# Substitutions in a nanobody against C-factor

The target is C-factor from Pseudomonadota.

Target sequence: MIRNLFGAALAFATLAASSTASGLEAGKPTVLVTGASRGIGLEYVRQIAARGWNVIATARKPAEASELQQLARTHPGVVVEPLDVLDFAAIDALANRYRDQPIDILLLNAAVTPSYPSAFKPLAGVDFDIARQSLLVNAIGPLKMCQAFMGQVAASTKKQIVVLSSKGGSFAESPKMPMMYEYRGSKAALDMYMYTLAFETPKKGVTLVLLSPGQVNTVTDPKLRAIKRPGVIEAPESVTKMLGIIDSLTPADNGKFLSYEDRSEIPW

Starting nanobody (both chains numbered sequentially): EVQLVESGGGQVETGGSLRLSCQASGSVFDLLNYAWFRQRPGKEREFVATILKEGDETTYGSSVKGRFTISRDNAKSTVYLQMNSLKPEDTAVYYCYAFTFEVGSWGQGTQVTVSS

The predicted pose of the binder on its target:
Amino acid sequence: MIRNLFGAALAFATLAASSTASGLEAGKPTVLVTGASRGIGLEYVRQIAARGWNVIATARKPAEASELQQLARTHPGVVVEPLDVLDFAAIDALANRYRDQPIDILLLNAAVTPSYPSAFKPLAGVDFDIARQSLLVNAIGPLKMCQAFMGQVAASTKKQIVVLSSKGGSFAESPKMPMMYEYRGSKAALDMYMYTLAFETPKKGVTLVLLSPGQVNTVTDPKLRAIKRPGVIEAPESVTKMLGIIDSLTPADNGKFLSYEDRSEIPW
Amino acid sequence: EVQLVESGGGQVETGGSLRLSCQASGSVFDLLNYAWFRQRPGKEREFVATILKEGDETTYGSSVKGRFTISRDNAKSTVYLQMNSLKPEDTAVYYCYAFTFEVGSWGQGTQVTVSS
């Protein structure tokens, strides 16, 4: 009977459904974390996964993110995705793959940090390749992520965008020194983009905040990491405090720039 | 963490010289960058000079370049500011600042007064 070939189509649909069994769990909050392979991002994944929540954790090179991959193996709600925030087509493709997945918190953590020693030089020593890359990764990339994932955030229960910025992007709080052009410029641009986006988010029911995580020890070289520096804290402390702030957010917090330390507002 | 104690301030006549010292406590002196800032009467705290941990690279504010010299002595855990050709507008509280990136520690400051 020629019509018996249509039973194969039903079997294919069943197989496609079963291929998602190790992915995100229905009915759980879902958080997308950028820059999840190490440092603050990895600690976010660790603590959020410990809550039994879903995490879409992005890394530029997932195969090299061994600690992140181990978390994914032990927590079925943690899914690792390759992503470079400079690749706008890849951002759009990722958002399309998750078009039917609500994202309760879009947590934008991926960044490039100051490059020693060029970051400490005055105008004559500015590295304009680093300055260009810093603007693209730290400011434009997050804005593109917001554009691509706004629908999934607005469709969620929590409807939150959380953006990691820095006191270095604050005119009021940044040290008054003739240096760090690349980093400070990039974080100030991020601040202005998110300040501007915060005028659109209430209409969508979305709460957008910026957090300063403090100066977190993200050095990976064990010899350099062991060196204690003034004002530097460890990722577990920063992330624990930031998640406490995130848990306390209401729509009235939209557009605020908050310190991890005590939820105080950082002036622009 | 690191504690900074400035000394060497005082009163000096126009054209005179002073050397400020910043004694750092703690085991990490060699690993930090250092700066001098000053706060003139009624003004915000302003950058004076910085010295980096590697290469001993220095940068100066335009109003002090050629007159002031920052240096460090790792054996004594001390940063210096040699101030020459002093002017009345150099009157300020001078602060030592130890830092890695955006975050650092301030000293309590030392008063410099330059009389006409």

Nothing here is measured experimentally: all structures and effects on binding are computed.

## Valine 103 to isoleucine

Binder Val103, in CDR3, contacts target Gln215 and Gly231 and hydrogen-bonds to Gln215 through its backbone. Changing it to isoleucine is predicted to reduce binding. The variant has no reliable pose, leaving the effect of one added carbon unexplained. The starting design remains the incumbent, the best so far.

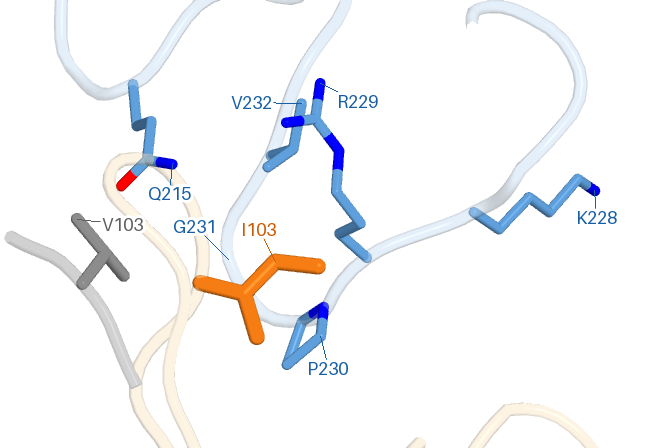
Valine 103 to isoleucine, overlaid on the earlier pose near target Gln215 and Gly231, with the old side chain gray, the new one orange and target residues blue. Here and below, any dashes link polar atoms that lie close in one sampled model; some don't hold up in repeat predictions, and the text doesn't count them.

## Threonine 50 to leucine, threonine 100 to tryptophan, phenylalanine 101 to glutamine

In CDR2, binder Thr50 touches target Met179. In CDR3, Thr100 hydrogen-bonds to target Gln215 and touches Arg229, while Phe101 lies against target Pro114, Phe120, Met180 and Gln215. For predicted binding, the three substitutions together are detrimental, and none is kept. The pose is uncertain. Removing a ring from largely nonpolar surroundings is a plausible cause, but no substitution is isolated.

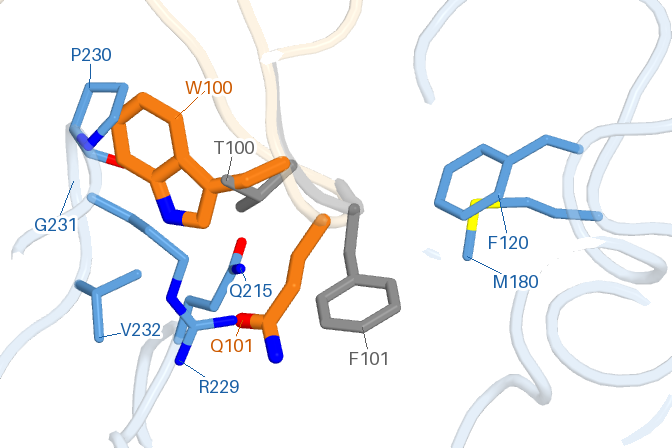
Threonine 100 to tryptophan and phenylalanine 101 to glutamine, overlaid on the earlier pose near target Phe120, Met180, Gln215 and Arg229.

## Threonine 50 to tyrosine

Binder Thr50, which touches only target Met179, now changes alone. The tyrosine variant looks like a far better binder in the prediction and becomes the incumbent. Tyr50 rests against target Met177, Pro178 and Met179 and hydrogen-bonds to the backbones of Phe120 and Pro178. Elsewhere, binder Asn33 gains a hydrogen bond to target Tyr116. The ring probably fills space between two target segments that threonine cannot span.

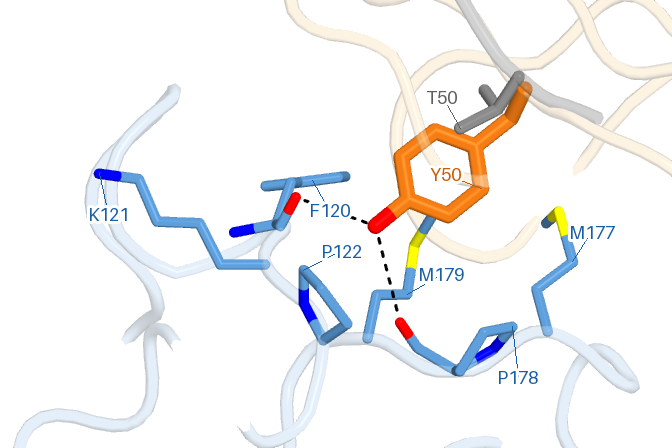
Threonine 50 to tyrosine, with target Phe120, Met177, Pro178 and Met179.

## Valine 28 to glutamine

Binder Val28, in CDR1, only grazes target Ile227 and Lys228. With glutamine here, predicted engagement with the target is preserved, and the incumbent stands. Gln28 brushes target Lys228 and Pro230, and binder Glu54 gains a hydrogen bond to target Tyr116. Position 28 seems too peripheral for this change in polarity to matter.

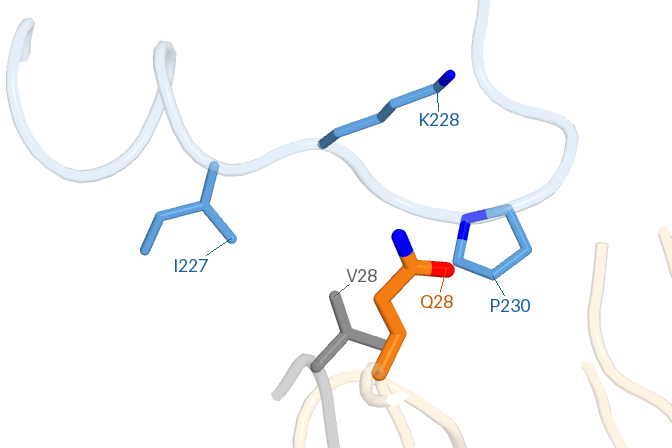
Valine 28 to glutamine, with target Ile227, Lys228 and Pro230.

## Valine 103 to isoleucine, with Tyr50 present

Consider isoleucine again in place of binder Val103, which still contacts target Gln215 and Gly231. Relative to the incumbent, predicted affinity is sharply lowered, and valine stays. Ile103 lacks the backbone hydrogen bond and only skims target Gln215 and Pro230. Binder Asn33 and Lys53 also lose their hydrogen bonds to target Tyr116, suggesting that the whole pose shifts in this sequence context.

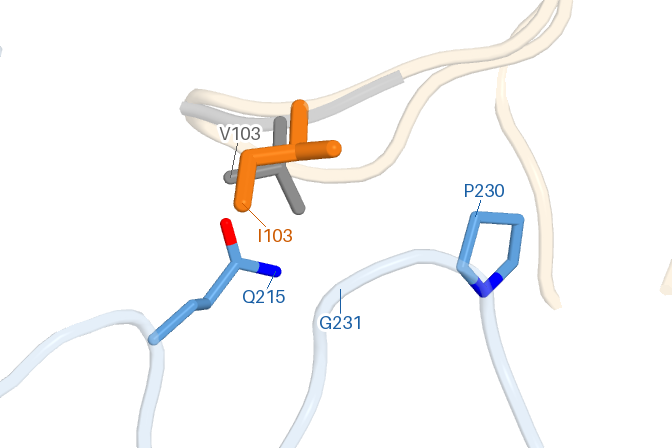
Valine 103 to isoleucine, with target Gln215, Pro230 and Gly231.

## Threonine 59 to isoleucine

Binder Thr59, in CDR2, sits against target Pro122. When isoleucine is modeled here, the complex is destabilized, so threonine is retained. Ile59 touches the same proline, and the contacts offer no explanation.

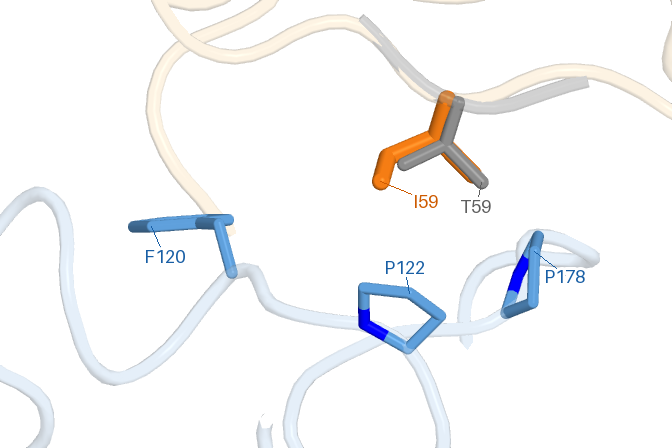
Threonine 59 to isoleucine, with target Phe120, Pro122 and Pro178.

## Threonine 59 to leucine

Leucine next replaces binder Thr59 beside target Pro122. In this binder, the substitution greatly reduces predicted binding and is dropped. Leu59 reaches target Pro178 as well as Pro122, but binder Tyr50 loses target Met179 and binder Phe101 loses target Tyr183. Both results at position 59 suggest that a small, polar side chain fits better than a larger hydrophobic one.

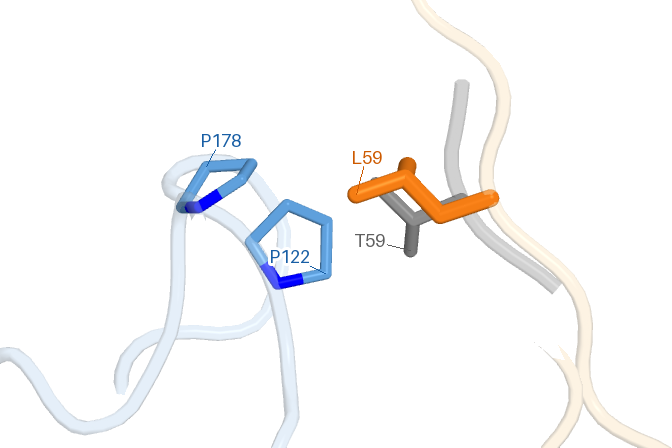
Threonine 59 to leucine, with target Pro122 and Pro178.

## Tyrosine 50 to valine

Binder Tyr50 lies along target Met177 to Met179 and hydrogen-bonds to the Phe120 and Pro178 backbones. As far as predicted binding goes, valine is strongly detrimental, and tyrosine stays. Val50 reaches only target Met179, and contacts also lapse in all three binder CDRs. Valine is about the size of threonine, so hydrophobicity apparently cannot replace the ring's reach.

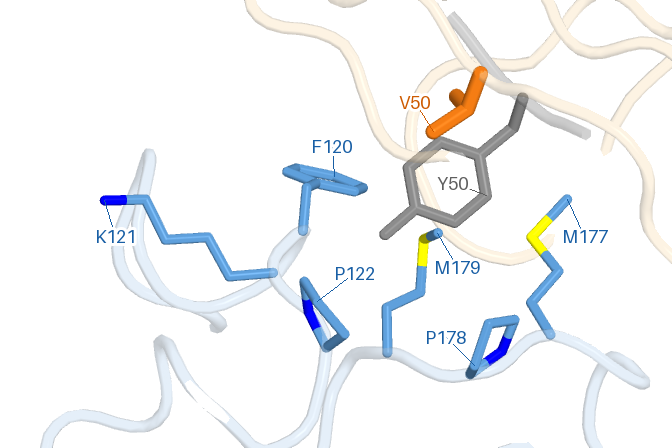
Tyrosine 50 to valine, with target Phe120, Met177, Pro178 and Met179.

## Glutamate 54 to methionine, glutamate 57 to leucine, valine 103 to isoleucine

In CDR2, binder Glu54 touches target Tyr116, while Glu57, initially salt-bridged to target Lys121, now hardly reaches it. Binder Val103 contacts target Gln215 and Gly231. The triple variant looks like a better binder in the model and becomes the incumbent.

Met54 keeps the Tyr116 contact and adds a backbone hydrogen bond to it, Leu57 lies against target Phe120 and Lys121, and Ile103 now keeps valine's contacts. Binder Asp56 gains a hydrogen bond to target Tyr116 as Asn33 and Lys53 lose theirs. Nonpolar side chains may suit this aromatic patch better than glutamates, but no substitution can be credited separately.

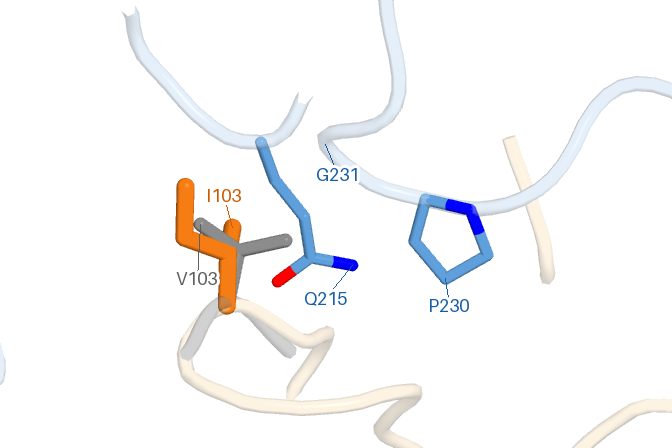
Valine 103 to isoleucine, with target Gln215, Pro230 and Gly231.

## Leucine 57 to valine

Binder Leu57 touches target Phe120 and Lys121. If the binder takes on valine here, its engagement is expected to be preserved; leucine is carried forward. Val57 reaches only Lys121, so the Phe120 contact from this position appears dispensable.

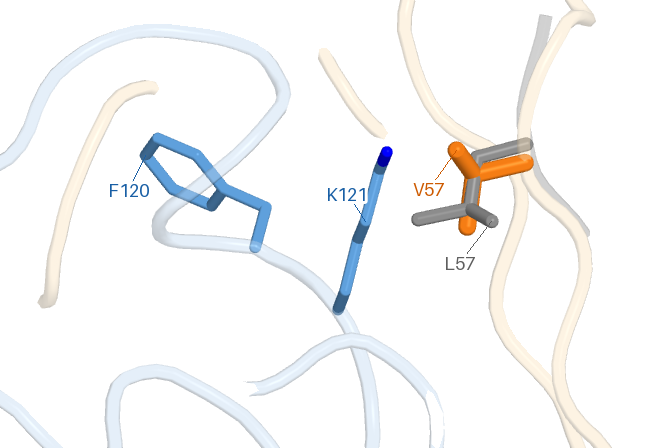
Leucine 57 to valine, with target Phe120 and Lys121.

## Leucine 57 to methionine, phenylalanine 101 to glycine, isoleucine 103 to methionine

Binder Leu57 contacts target Phe120 and Lys121, binder Phe101 contacts target Pro114, Phe120, Met180 and Gln215, and binder Ile103 contacts target Gln215 and Gly231. With all three substitutions, predicted affinity falls far below the incumbent's, and none is kept. Met57 retains only Lys121, Met103 only the backbone hydrogen bond to Gln215, and Gly101 scarcely meets the target. The space vacated by the phenyl ring is a likely cause, though it is not tested alone.

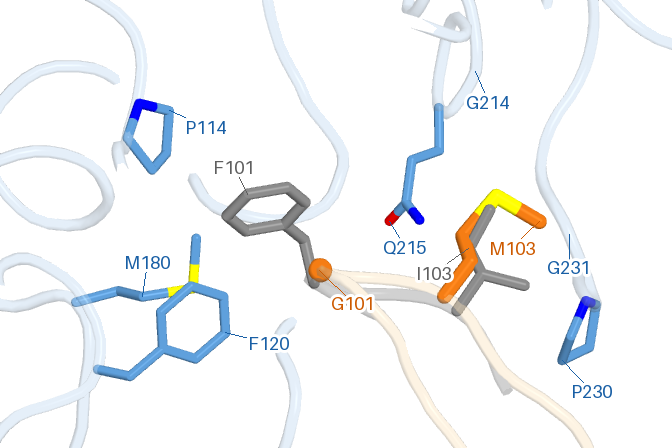
Phenylalanine 101 to glycine and isoleucine 103 to methionine, with target Pro114, Phe120, Met180 and Gln215.

## Tyrosine 50 to threonine, glycine 55 to aspartate, isoleucine 103 to valine

Binder Tyr50 bridges target Phe120 and the Met177 to Met179 loop, Gly55 in CDR2 has no lasting contact, and binder Ile103 meets target Gln215 and Gly231. When these substitutions are modeled, the complex is strongly destabilized, and the incumbent stands. Thr50 touches only target Met179, Asp55 grazes target Pro117, and Val103 matches isoleucine's contacts. Binder Leu52 loses target Tyr116 and Pro117. Given the single substitutions at position 50, losing tyrosine probably explains much of the decline.

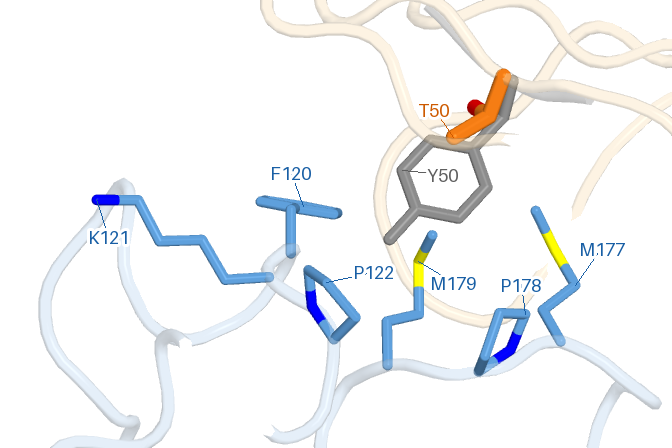
Tyrosine 50 to threonine, with target Phe120, Met177, Pro178 and Met179.

## Asparagine 33 to phenylalanine, threonine 59 to methionine, glutamate 102 to proline

Binder Asn33, in CDR1, brushes target Tyr116 and Phe120, and binder Thr59 touches target Pro122. Glu102, in CDR3, hydrogen-bonds to target Ser166 and the Gly168 backbone, and through its own backbone to Gln215. This combination greatly reduces predicted binding and is discarded. No dependable pose emerges. Proline may distort CDR3, and methionine again enlarges position 59, but the effects cannot be separated.

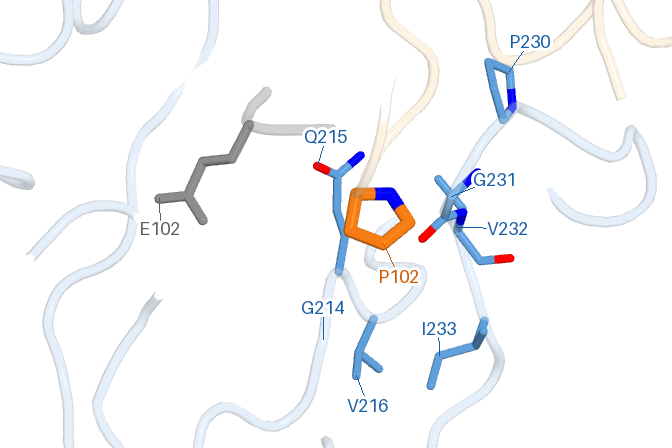
Glutamate 102 to proline, overlaid on the earlier pose near target Gln215, Pro230 and Gly231.

## Glutamate 102 to leucine

Binder Glu102, with its hydrogen bonds to target Ser166, Gly168 and Gln215, now changes alone. For predicted binding, leucine is beneficial, and this design becomes the incumbent. Leu102 keeps the backbone bond to Gln215 and nestles against target Gly168, Pro175 and Met180, although binder Ile103 no longer packs against Gln215. Glutamate's hydrogen bonds may not repay the cost of shielding a charge from water in this partly nonpolar site.

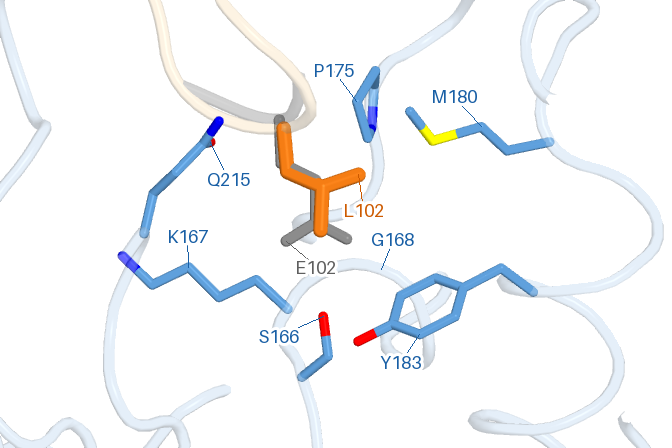
Glutamate 102 to leucine, with target Ser166, Gly168, Pro175, Met180 and Gln215.

## Leucine 32 to serine, tyrosine 50 to phenylalanine, serine 105 to isoleucine

Binder Leu32, in CDR1, touches target Arg229 and Pro230, and Ser105, in CDR3, grazes Pro230. Binder Tyr50 contacts target Met177 and Pro178 and hydrogen-bonds to the Phe120 and Pro178 backbones. In the prediction, this variant looks like neither a better nor a worse binder, so the incumbent stays. Ser32 largely withdraws from Pro230 while Ile105 settles against it. Phe50 touches target Met179 without hydrogen bonds, and binder Thr100 loses its bond to target Gln215. The ring at position 50 may matter more than its hydroxyl, although offsetting effects are possible.

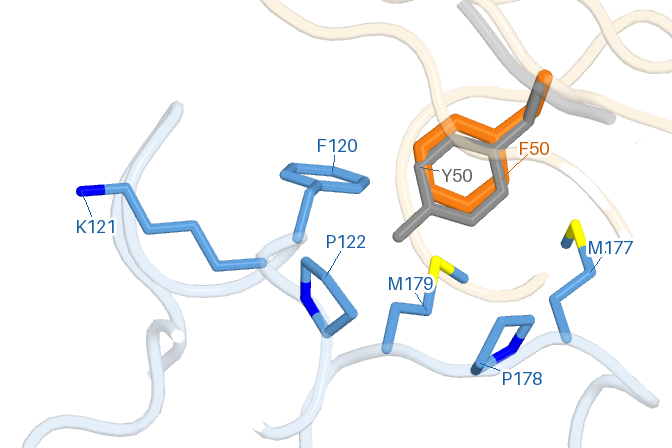
Tyrosine 50 to phenylalanine, with target Phe120, Met177, Pro178 and Met179.

## The resulting design

The best design carries Tyr50, Met54, Leu57, Leu102 and Ile103. It has a confidently modeled interface and is predicted to bind far better than the starting nanobody.

Final sequence: EVQLVESGGGQVETGGSLRLSCQASGSVFDLLNYAWFRQRPGKEREFVAYILKMGDLTTYGSSVKGRFTISRDNAKSTVYLQMNSLKPEDTAVYYCYAFTFLIGSWGQGTQVTVSS

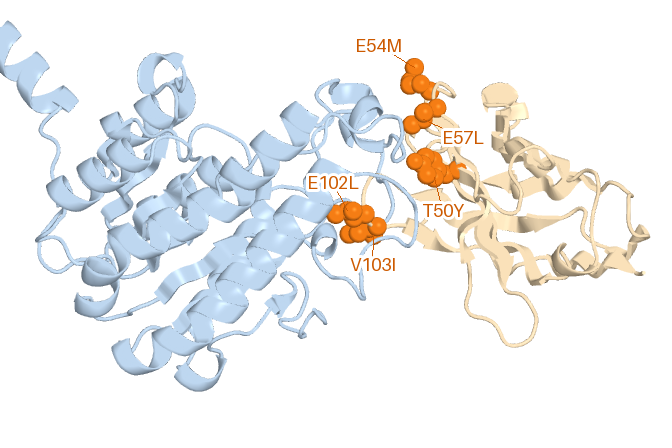
The final complex, with the target pale blue, the binder pale orange and side chains that differ from the start as orange spheres.

## What the target wants from a binder

The predictions favor aromatic and aliphatic coverage of target Phe120 and the Pro175 to Met180 loop. The clearest preferences are a large ring at binder position 50, best supported for tyrosine, and leucine over glutamate at 102. Binder Phe101 appears worth keeping, although it changes only in combinations. Framework Phe37 and Phe47 and CDR3 Phe99, all untested, also cover this loop.

Around this core, the favored design hydrogen-bonds to target Gln215 through binder positions 100 to 102 and to target Tyr116 through Met54 and Asp56. Binder position 57 accepts leucine or valine, and 28 tolerates glutamine. The predictions disfavor small side chains at 50, larger hydrophobic replacements for Thr59, and isoleucine at 103 as a lone substitution for valine.